Mutating a nanobody against a Lactobacillus RelE/ParE family toxin

The target is a type II toxin-antitoxin system RelE/ParE family toxin from Lactobacillus.

Target sequence: MQKYIIKVTPNVTIALKEIYQSILKVSQSHQTAQNYIKDLEQTMQALNYFPERYRKTPSGKYRRVNFKKYAIFYFIENDTVHIIDVILASSSTVFKY

Starting nanobody, numbered sequentially along the chain: EVQLVESGGGLVQPGGSLRLSCAASGRTFGTYSMGWYRQAPGKGRELVAGIFVISGTTGYADSVKGRFTISRDNAKNTLYLQMNSLRPEDTAVYYCAFLGFTSGNPFTAPVEYWGQGTLVTVSS

The predicted pose of the binder on its target:
């Protein structure tokens, strides 16, 4: 049973900071924003086990897992899961994957 | 290439203070969680303080809590460790580190990049 290494790109870290600020603005609570990000990161970390369980994107180059209203895009290379973007699932940007 | 250079180490008397600096070069300073580790003679490296990249949340080892403060200045690409009320047991080589991905807990993160270290000696 293989465990994968999870790596994120700088673009993902930027996206997570923006999500944090968005939740903070709406909730007025740092704790709520921290918990939201923690849960989102746990979804990302769970890709360390059987990351092939989610289907490939239409391009065939990536895979997608959702967390609430966000889509998380990644690919698998050797023993590593590379998470390359986190965007709103409703965004037209999802179609570039 | 990522490069981390520590400075500010030296000899200090018990009860004294030092401020360590870690200058980062290379890409994306603000995209890593960071930490300070230390290695005392004959012991392994231990995480002393960490700062989470997303929220700025900090965490400390119990042995330094209340005496040490980690901070970062993204504009200067610099991580700091303010060490107050120093004790002889704080004597160690201190390392700056970029930390890998973790679910918001710097104490469980693997180290991606190590600095070269700066020696802190607390002695009369």
């Amino acid at each position: 049973m293989q465990k994968y290494i999870i790596k994120v790109t700088p673009n993902v870290t930027i996206a997570l900071k923006e999500i944090y600020q968005s939740i903070l603005k709406v909730s007025q609570s740092h704790q709520t924003a921290q918990n939201y990000i923690k849960d989102l990161e746990q979804t990302m970390q769970a890709l360390n086990y059987f990351p092939e369980r989610y289907r490939k994107t239409p391009s065939g180059k990536y895979r997608r897992v959702n967390f609430k209203k966000y889509a998380i895009f990644y690919f698998i290379e050797n023993d590593t899961v590379h998470i390359i973007d986190v965007i709103l699932a409703s965004s037209s940007t999802v179609f570039k994957y | 290439e990522v490069q981390l250079v520590e400075s500010g180490g030296g000899l200090v008397q018990p009860g004294g203070s030092l401020r360590l600096s870690c200058a980062a070069s290379g890409r994306t300073f603000g995209t890593y969680s960071m930490g300070w580790y230390r290695q005392a003679p004959g012991k392994g490296r231990e995480l002393v303080a960490g700062i989470f990249v997303i929220s700025g949340t900090t965490g400390y080892a119990d042995s330094v809590k209340g005496r040490f403060t980690i901070s970062r200045d993204n504009a200067k690409n610099t991580l700091y460790l303010q060490m107050n009320s120093l004790r002889p047991e704080d004597t160690a080589v201190y390392y700056c580190a970029f930390l890998g991905f973790t679910s918001g807990n710097p104490f469980t993160a693997p180290v991606e990049y190590w600095g070269q270290g700066t020696l802190v000696t607390v002695s009369s």

All structures and binding effects described here come from computation, and none has been measured.

1. Phe29Ser + Leu99Gly + Thr108Ser ranks far better than the starting design and becomes the parent sequence. In CDR1, Ser29 gains a backbone hydrogen bond to target Lys17, while CDR3 positions 99 and 108 make no steady contact before or after. The nanobody settles differently: its Tyr32 now lies against target Thr13 and Leu16 and hydrogen-bonds to Glu41, while its Thr31, Ser55 and Thr57 release target Pro10, Tyr20 and Gln34, respectively. Recruiting Tyr32 plausibly explains the gain, but no single mutation can take the credit.

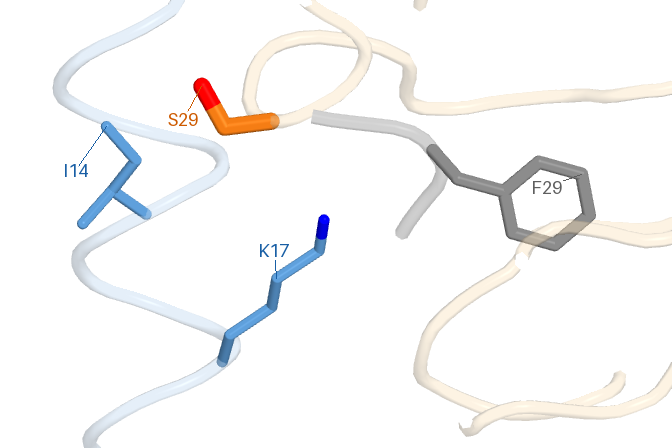
Phe29Ser near target Ile14 and Lys17, with the old binder laid onto the new pose; the old side chain is gray, the new one orange and target residues blue. Here and below, any dashes link polar atoms that lie close in one sampled model; the discussion ignores those that don't recur across predictions.

2. Tyr32Glu + Phe101His + Gly104Leu is predicted to be severely damaging. In the parent sequence, CDR3 Phe101 covers target Ile6, Val8, Glu41, Met44 and Gln45, and Gly104 just brushes that same Gln45. The variant cannot be placed reliably, so its contacts are unknown. A carboxylate facing target Glu41 and a polar imidazole on a largely hydrophobic patch are both likely liabilities.

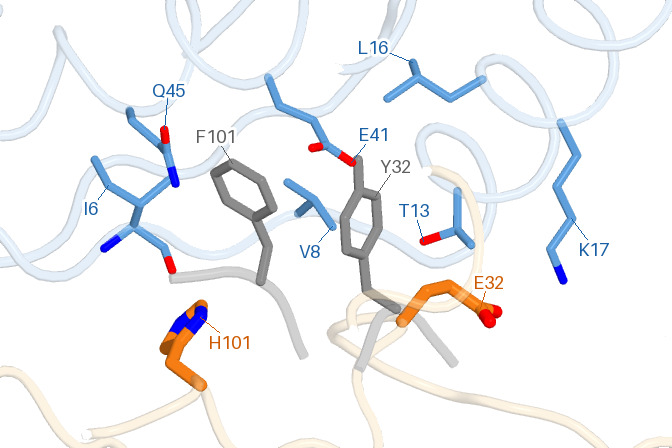
Phe101His and Tyr32Glu, overlaid on the earlier pose, with target Ile6, Val8, Thr13, Leu16 and Glu41.

3. Ser29Phe + Phe101Trp + Ser103Asn underperforms the parent sequence in silico. Phe29 keeps the backbone bond to target Lys17, so that bond does not require serine. Trp101 holds the old patch except for target Glu41. In CDR3, Asn103 trades serine's packing against target Ile6, Gln45 and Asn48 for contact with Ile5 and hydrogen bonds to Gln45 and the Ile6 backbone. The added bonds bring no net benefit, perhaps because the larger side chains fit less comfortably.

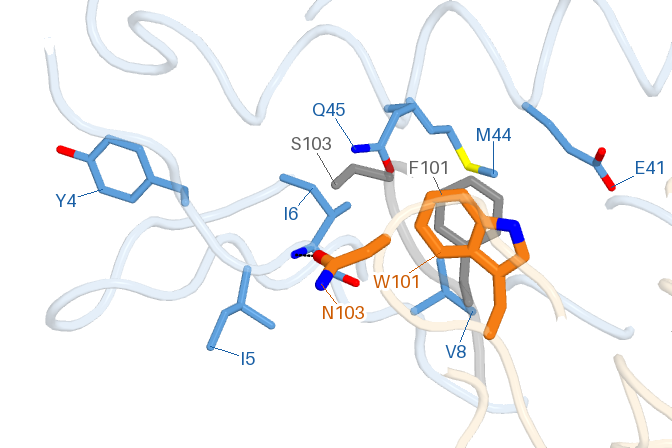
Phe101Trp and Ser103Asn with target Ile5, Ile6, Val8, Met44 and Gln45.

4. Tyr32Lys + Phe52Tyr + Phe101Met is expected to reduce affinity sharply. All three original rings, including Phe52 in CDR2, touch target Glu41, and the variant has no dependable binding mode. Lysine might in principle pair with that glutamate, but two flexible chains probably cannot replace the broad packing faces of Tyr32 and Phe101.

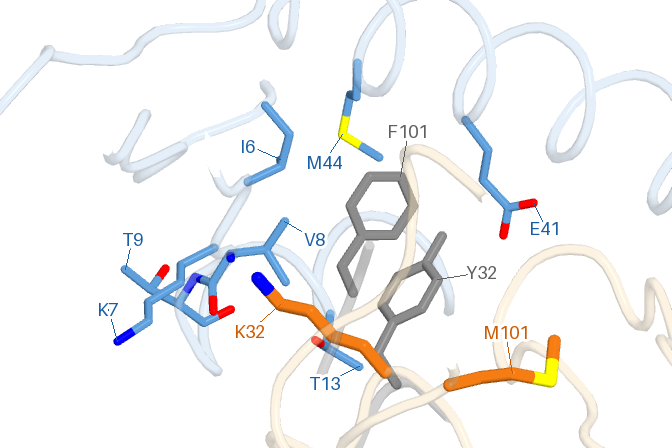
Phe101Met and Tyr32Lys, overlaid on the earlier pose, with target Ile6, Val8, Thr13, Glu41 and Met44.

5. Gly30Ser + Val53Ile outperforms the parent sequence in silico, and both mutations are carried forward. In CDR1, Gly30 grazes target Pro10 and Thr13, whereas Ser30 has no lasting contact. In CDR2, Ile53 skims target Lys17 just as valine does, and binder Ser29 loses its bond to that lysine. These contacts do not explain the improvement; an effect on loop shape or rigidity is possible.

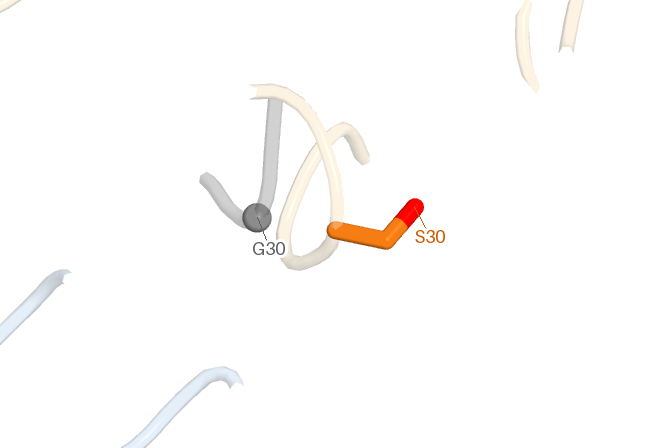
Gly30Ser, with the old binder laid onto the new pose and no target residue near enough to draw.

6. Phe52Tyr + Ile54Ser ranks far worse than the new parent sequence. Ile54 normally nestles among target Leu16, Lys17, Tyr20 and Ile37, and no convincing complex emerges for the variant. Serine is probably too small and polar for that site, although the hydroxyl added at binder position 52, beside target Glu41, may also contribute.

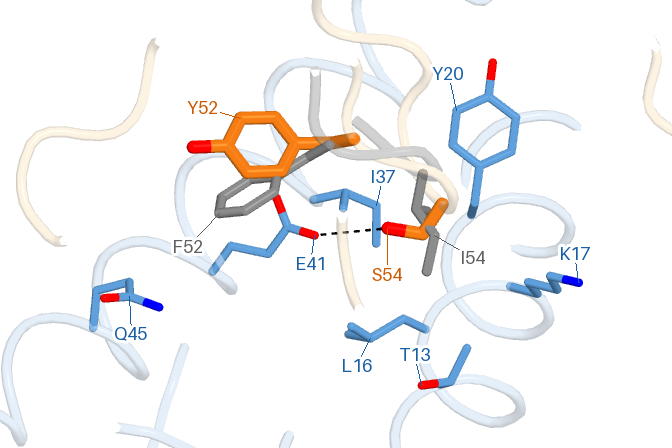
Ile54Ser and Phe52Tyr with target Leu16, Lys17, Tyr20, Ile37 and Glu41.

7. Tyr32Asn + Phe101Tyr is predicted to be highly damaging. Asn32 still hydrogen-bonds to target Glu41 but loses the ring's packing, and Tyr101 disengages. The pose moves, bringing binder Pro106 onto target Ile6 and Gln45 and binder Phe107 onto Glu41, while binder Thr102 and Ser103 let go of target Gln45 and Asn48. Keeping the hydrogen bond at position 32 seems insufficient to hold the original arrangement.

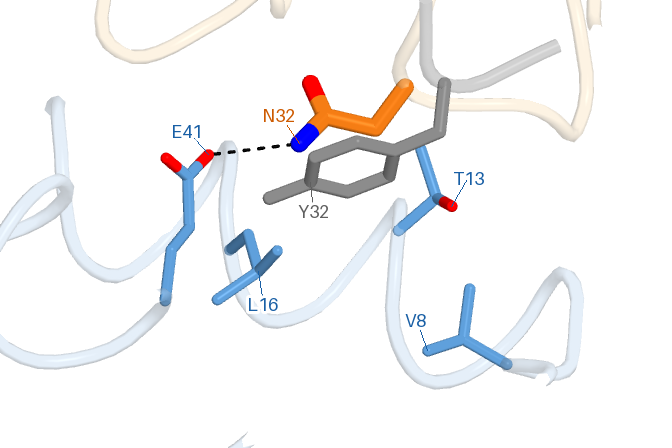
Tyr32Asn with target Val8, Thr13, Leu16 and Glu41.

8. Ser29Ile + Ser103Ile underperforms by a wide margin in silico. In the parent sequence, Ser29 only grazes target Pro10, while Ser103 tucks against target Ile6 and Asn48. The variant's placement is uncertain. A branched side chain may crowd the site at 103 or distort either loop, but the two effects cannot be separated.

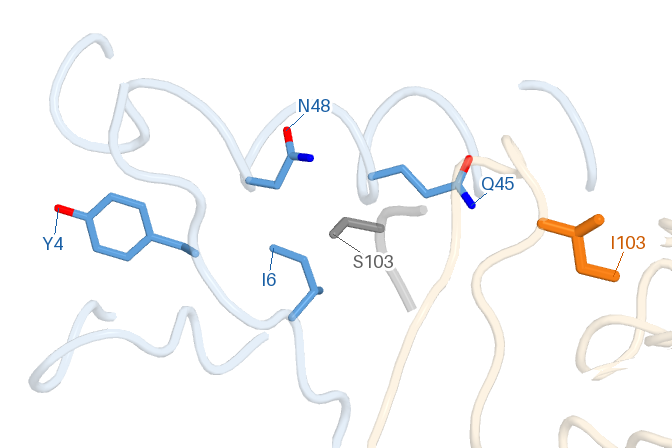
Ser103Ile, overlaid on the earlier pose, with target Tyr4, Ile6, Gln45 and Asn48.

9. Ser55Asn + Thr57Ile, both in CDR2, is expected to reduce affinity greatly. Ser55 rests against target Ile37 and Lys38 and hydrogen-bonds to Glu41, with Thr57 at the fringe of those two charged residues. No reliable pose is found once both hydroxyls are gone. Asparagine may be too long to reproduce serine's bond, and isoleucine offers charged neighbours no polar partner.

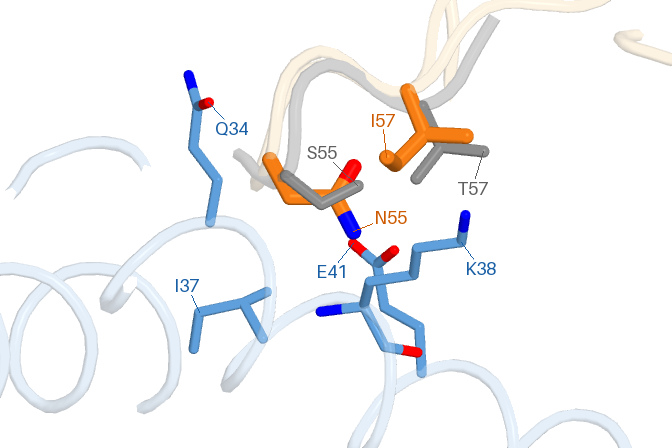
Ser55Asn and Thr57Ile, overlaid on the earlier pose, with target Gln34, Ile37, Lys38 and Glu41.

10. With Ile53Phe + Ile54Thr, the nanobody ranks far worse. Ile53 has only a glancing contact with target Lys17, whereas Ile54 fills the site between target Leu16, Tyr20 and Ile37. The new contacts cannot be assigned with confidence. Threonine keeps the branching but is smaller and more polar, a likely cost here, and the bulky Phe53 could also disturb the loop.

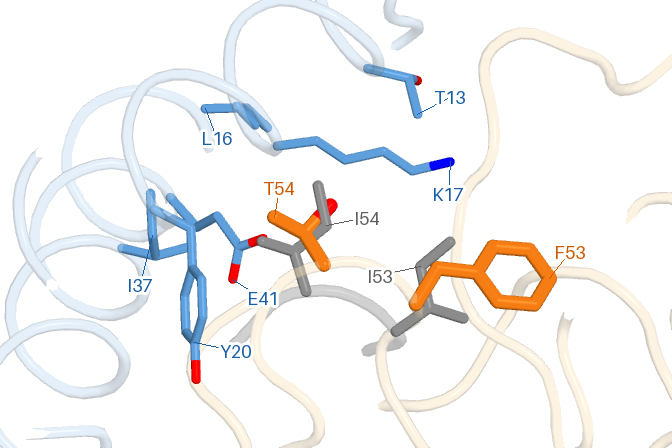
Ile54Thr and Ile53Phe with target Leu16, Lys17, Tyr20 and Ile37.

11. Phe101Trp + Thr102Asp is predicted to be strongly damaging. Tryptophan again keeps the hydrophobic contacts and loses target Glu41. Asp102 gives up threonine's backbone bond to target Gln45 and scarcely reaches Ile5 and Ile6, while binder Ser103 leaves target Asn48. The indole's bulk or the new charge in CDR3 may matter more than any one lost contact.

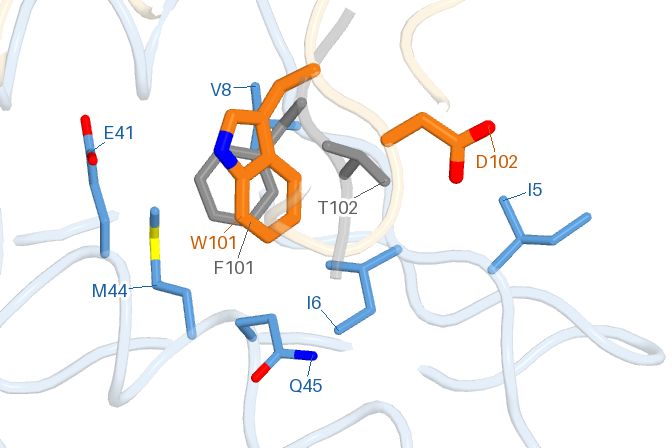
Phe101Trp and Thr102Asp with target Ile5, Ile6, Val8, Glu41, Met44 and Gln45.

12. Thr57Gln + Phe101Met heavily underperforms the parent sequence in silico. Yet Met101 touches the same residues as phenylalanine, and Gln57 turns a marginal contact into packing against target Lys38 and a hydrogen bond to Glu41. Binder Tyr32 and Phe52 also gain target Val8 and Gln45, respectively. The contacts do not account for the drop, though a flexible methionine may fill the patch less well than a ring.

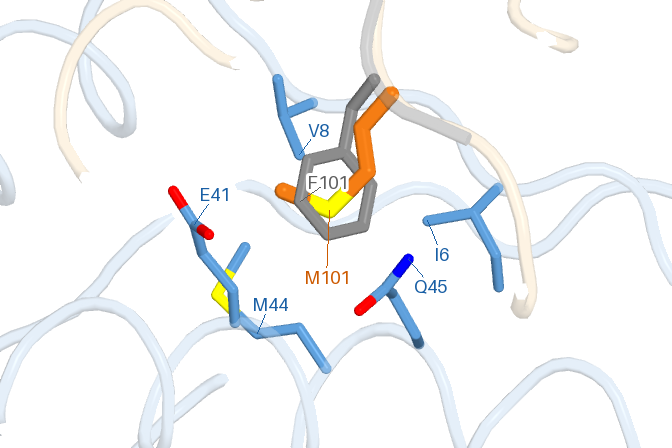
Phe101Met with target Ile6, Val8, Glu41, Met44 and Gln45.

13. Ile54Val + Ser55Asn + Phe101Leu is expected to reduce affinity substantially. The variant has no trustworthy pose, although each mutation looks conservative. Valine shortens the side chain facing target Leu16 and Tyr20, asparagine replaces the serine bonded to target Glu41, and leucine removes the ring over target Ile6, Val8 and Met44. Modest losses of fit at these sites may add up.

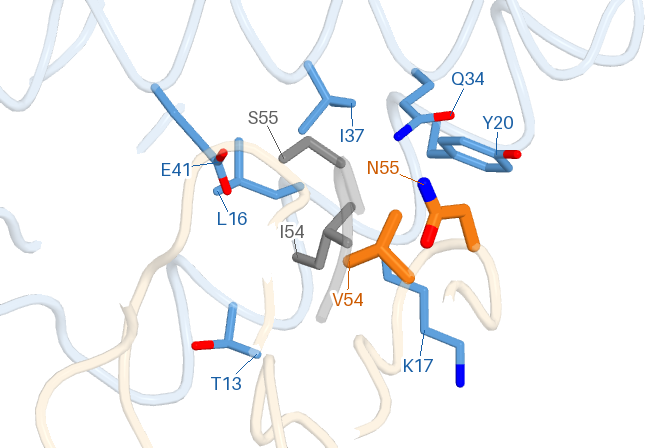
Ile54Val and Ser55Asn with target Leu16, Lys17, Tyr20, Ile37 and Glu41.

14. Ser29Arg + Tyr32His + Ser55Asn ranks far below the parent sequence. Ser29 is peripheral, near target Pro10, but Tyr32 and Ser55 both hydrogen-bond to target Glu41. The modelled complex is too uncertain to show what replaces those bonds. Altering both partners of the glutamate is a plausible cause, though a penalty from the arginine cannot be excluded.

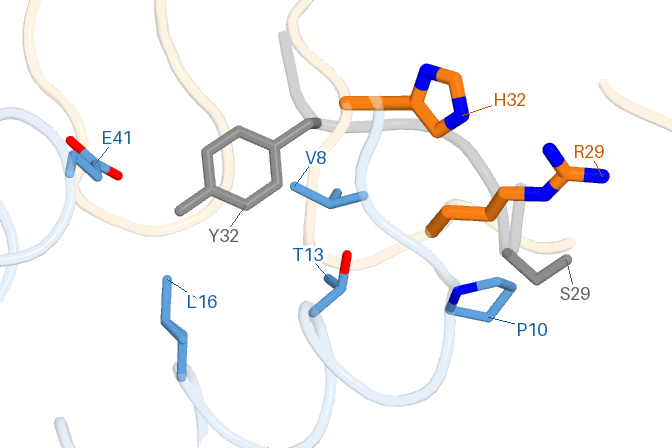
Tyr32His and Ser29Arg, overlaid on the earlier pose, with target Pro10, Thr13, Leu16 and Glu41.

15. Thr57Ser + Phe101Tyr + Thr102Ala is predicted to be tolerated, ranking about level with the parent sequence, which is retained. Ser57 stays at the edge of target Lys38 and Glu41. Tyr101 keeps target Ile6, Val8 and Met44 but drops Glu41 and Gln45. Ala102 loses the bond to target Gln45, and binder Ser103 leaves target Asn48. In possible compensation, binder Ser29 regains its bond to target Lys17 and binder Tyr32 reaches target Val8. The hydrophobic contacts thus look like the main job of position 101, and Asn32 becomes the likelier culprit in variant 7.

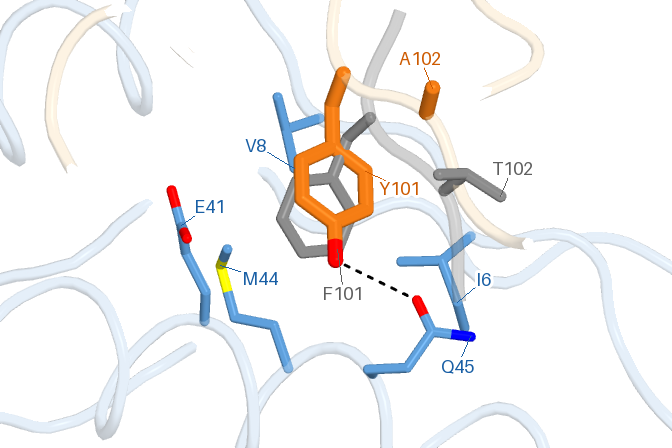
Phe101Tyr and Thr102Ala with target Ile6, Val8, Glu41, Met44 and Gln45.

16. In silico, Tyr32His + Ile54Met underperforms severely. His32 still touches target Glu41 but loses the hydrogen bond, along with Thr13 and Leu16. Met54 retains target Lys17 and Tyr20 without Leu16 or Ile37. The nanobody shifts, its Phe101 leaves target Ile6, Val8 and Glu41, and its Pro106 and Phe107 move onto Ile6. This suggests that packing by CDR1 and CDR2 helps keep CDR3 in register.

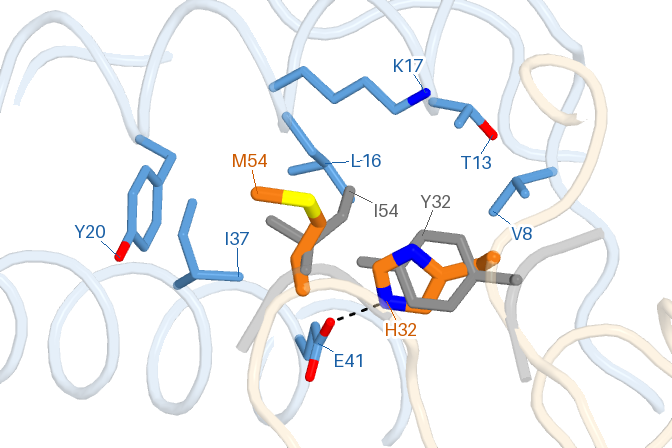
Ile54Met and Tyr32His with target Thr13, Leu16, Lys17, Tyr20, Ile37 and Glu41.

17. Tyr32Trp + Ser55Lys is predicted to be very damaging. Both original hydrogen-bond partners of target Glu41 are replaced, and no well-defined pose results. Tryptophan remains aromatic and lysine complements the glutamate's charge, but both may be too large here. Lys55 could also be repelled by target Lys38.

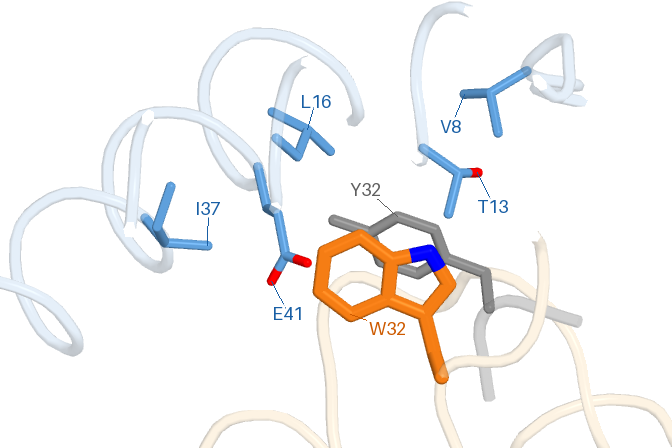
Tyr32Trp with target Val8, Thr13, Leu16, Ile37 and Glu41.

18. Ser103Tyr + Gly104Val ranks far worse than the parent sequence. Ser103's packing against target Ile6 and Asn48 disappears, as does Gly104's light touch on target Gln45, and neither replacement finds a steady partner. In the shifted pose, binder Tyr32 gains target Val8, but binder Phe101 loses target Ile6, Val8 and Glu41. This stretch of CDR3 probably needs small residues to seat the phenylalanine.

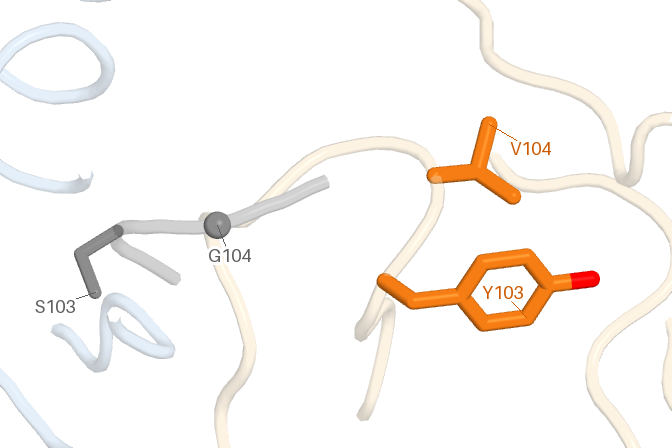
Ser103Tyr and Gly104Val, with the old binder laid onto the new pose and no target residue near enough to draw.

The best design overall is variant 5, which carries Phe29Ser + Gly30Ser + Val53Ile + Leu99Gly + Thr108Ser. It ranks far better than the start, and its interface is predicted with moderate confidence.

Final sequence: EVQLVESGGGLVQPGGSLRLSCAASGRTSSTYSMGWYRQAPGKGRELVAGIFIISGTTGYADSVKGRFTISRDNAKNTLYLQMNSLRPEDTAVYYCAFGGFTSGNPFSAPVEYWGQGTLVTVSS

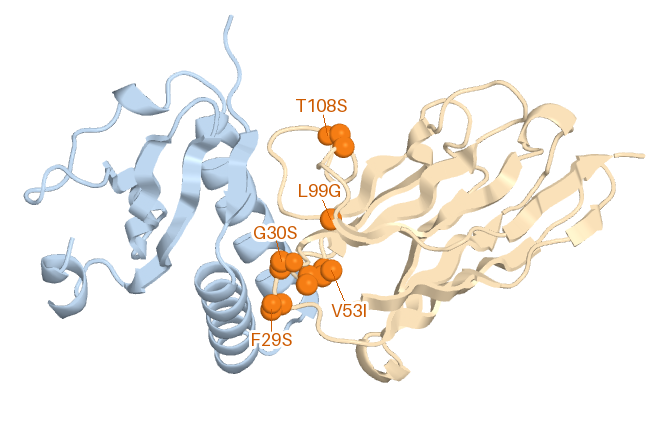
The whole final complex, with the target pale blue, the binder pale orange and side chains that differ from the start as orange spheres.

The predictions favor a binder built around three packing side chains. Tyr32 lays a ring against target Thr13 and Leu16 while hydrogen-bonding to Glu41. Ile54 supplies a branched hydrophobe between target Leu16, Lys17, Tyr20 and Ile37. Phe101 puts a six-membered aromatic ring where the target's strand residues Ile6 and Val8 meet helical Met44, and tyrosine is tolerated there in one combination. Around these, binder Phe52 and Ser55 help enclose target Glu41, and a small Ser103 fits against target Ile6 and Asn48. The backbone bond from binder Thr102 to target Gln45 appears dispensable.

None of the retained mutations is a main contact in the final model, so the gains probably come from how the loops present these residues. The predictions argue against shrinking Ile54 or making it polar, replacing Tyr32, lengthening Ser55, putting tryptophan, histidine or a nonaromatic residue at 101, and adding bulk at 103 and 104. Because every variant combines mutations, each of these single-position preferences remains an inference.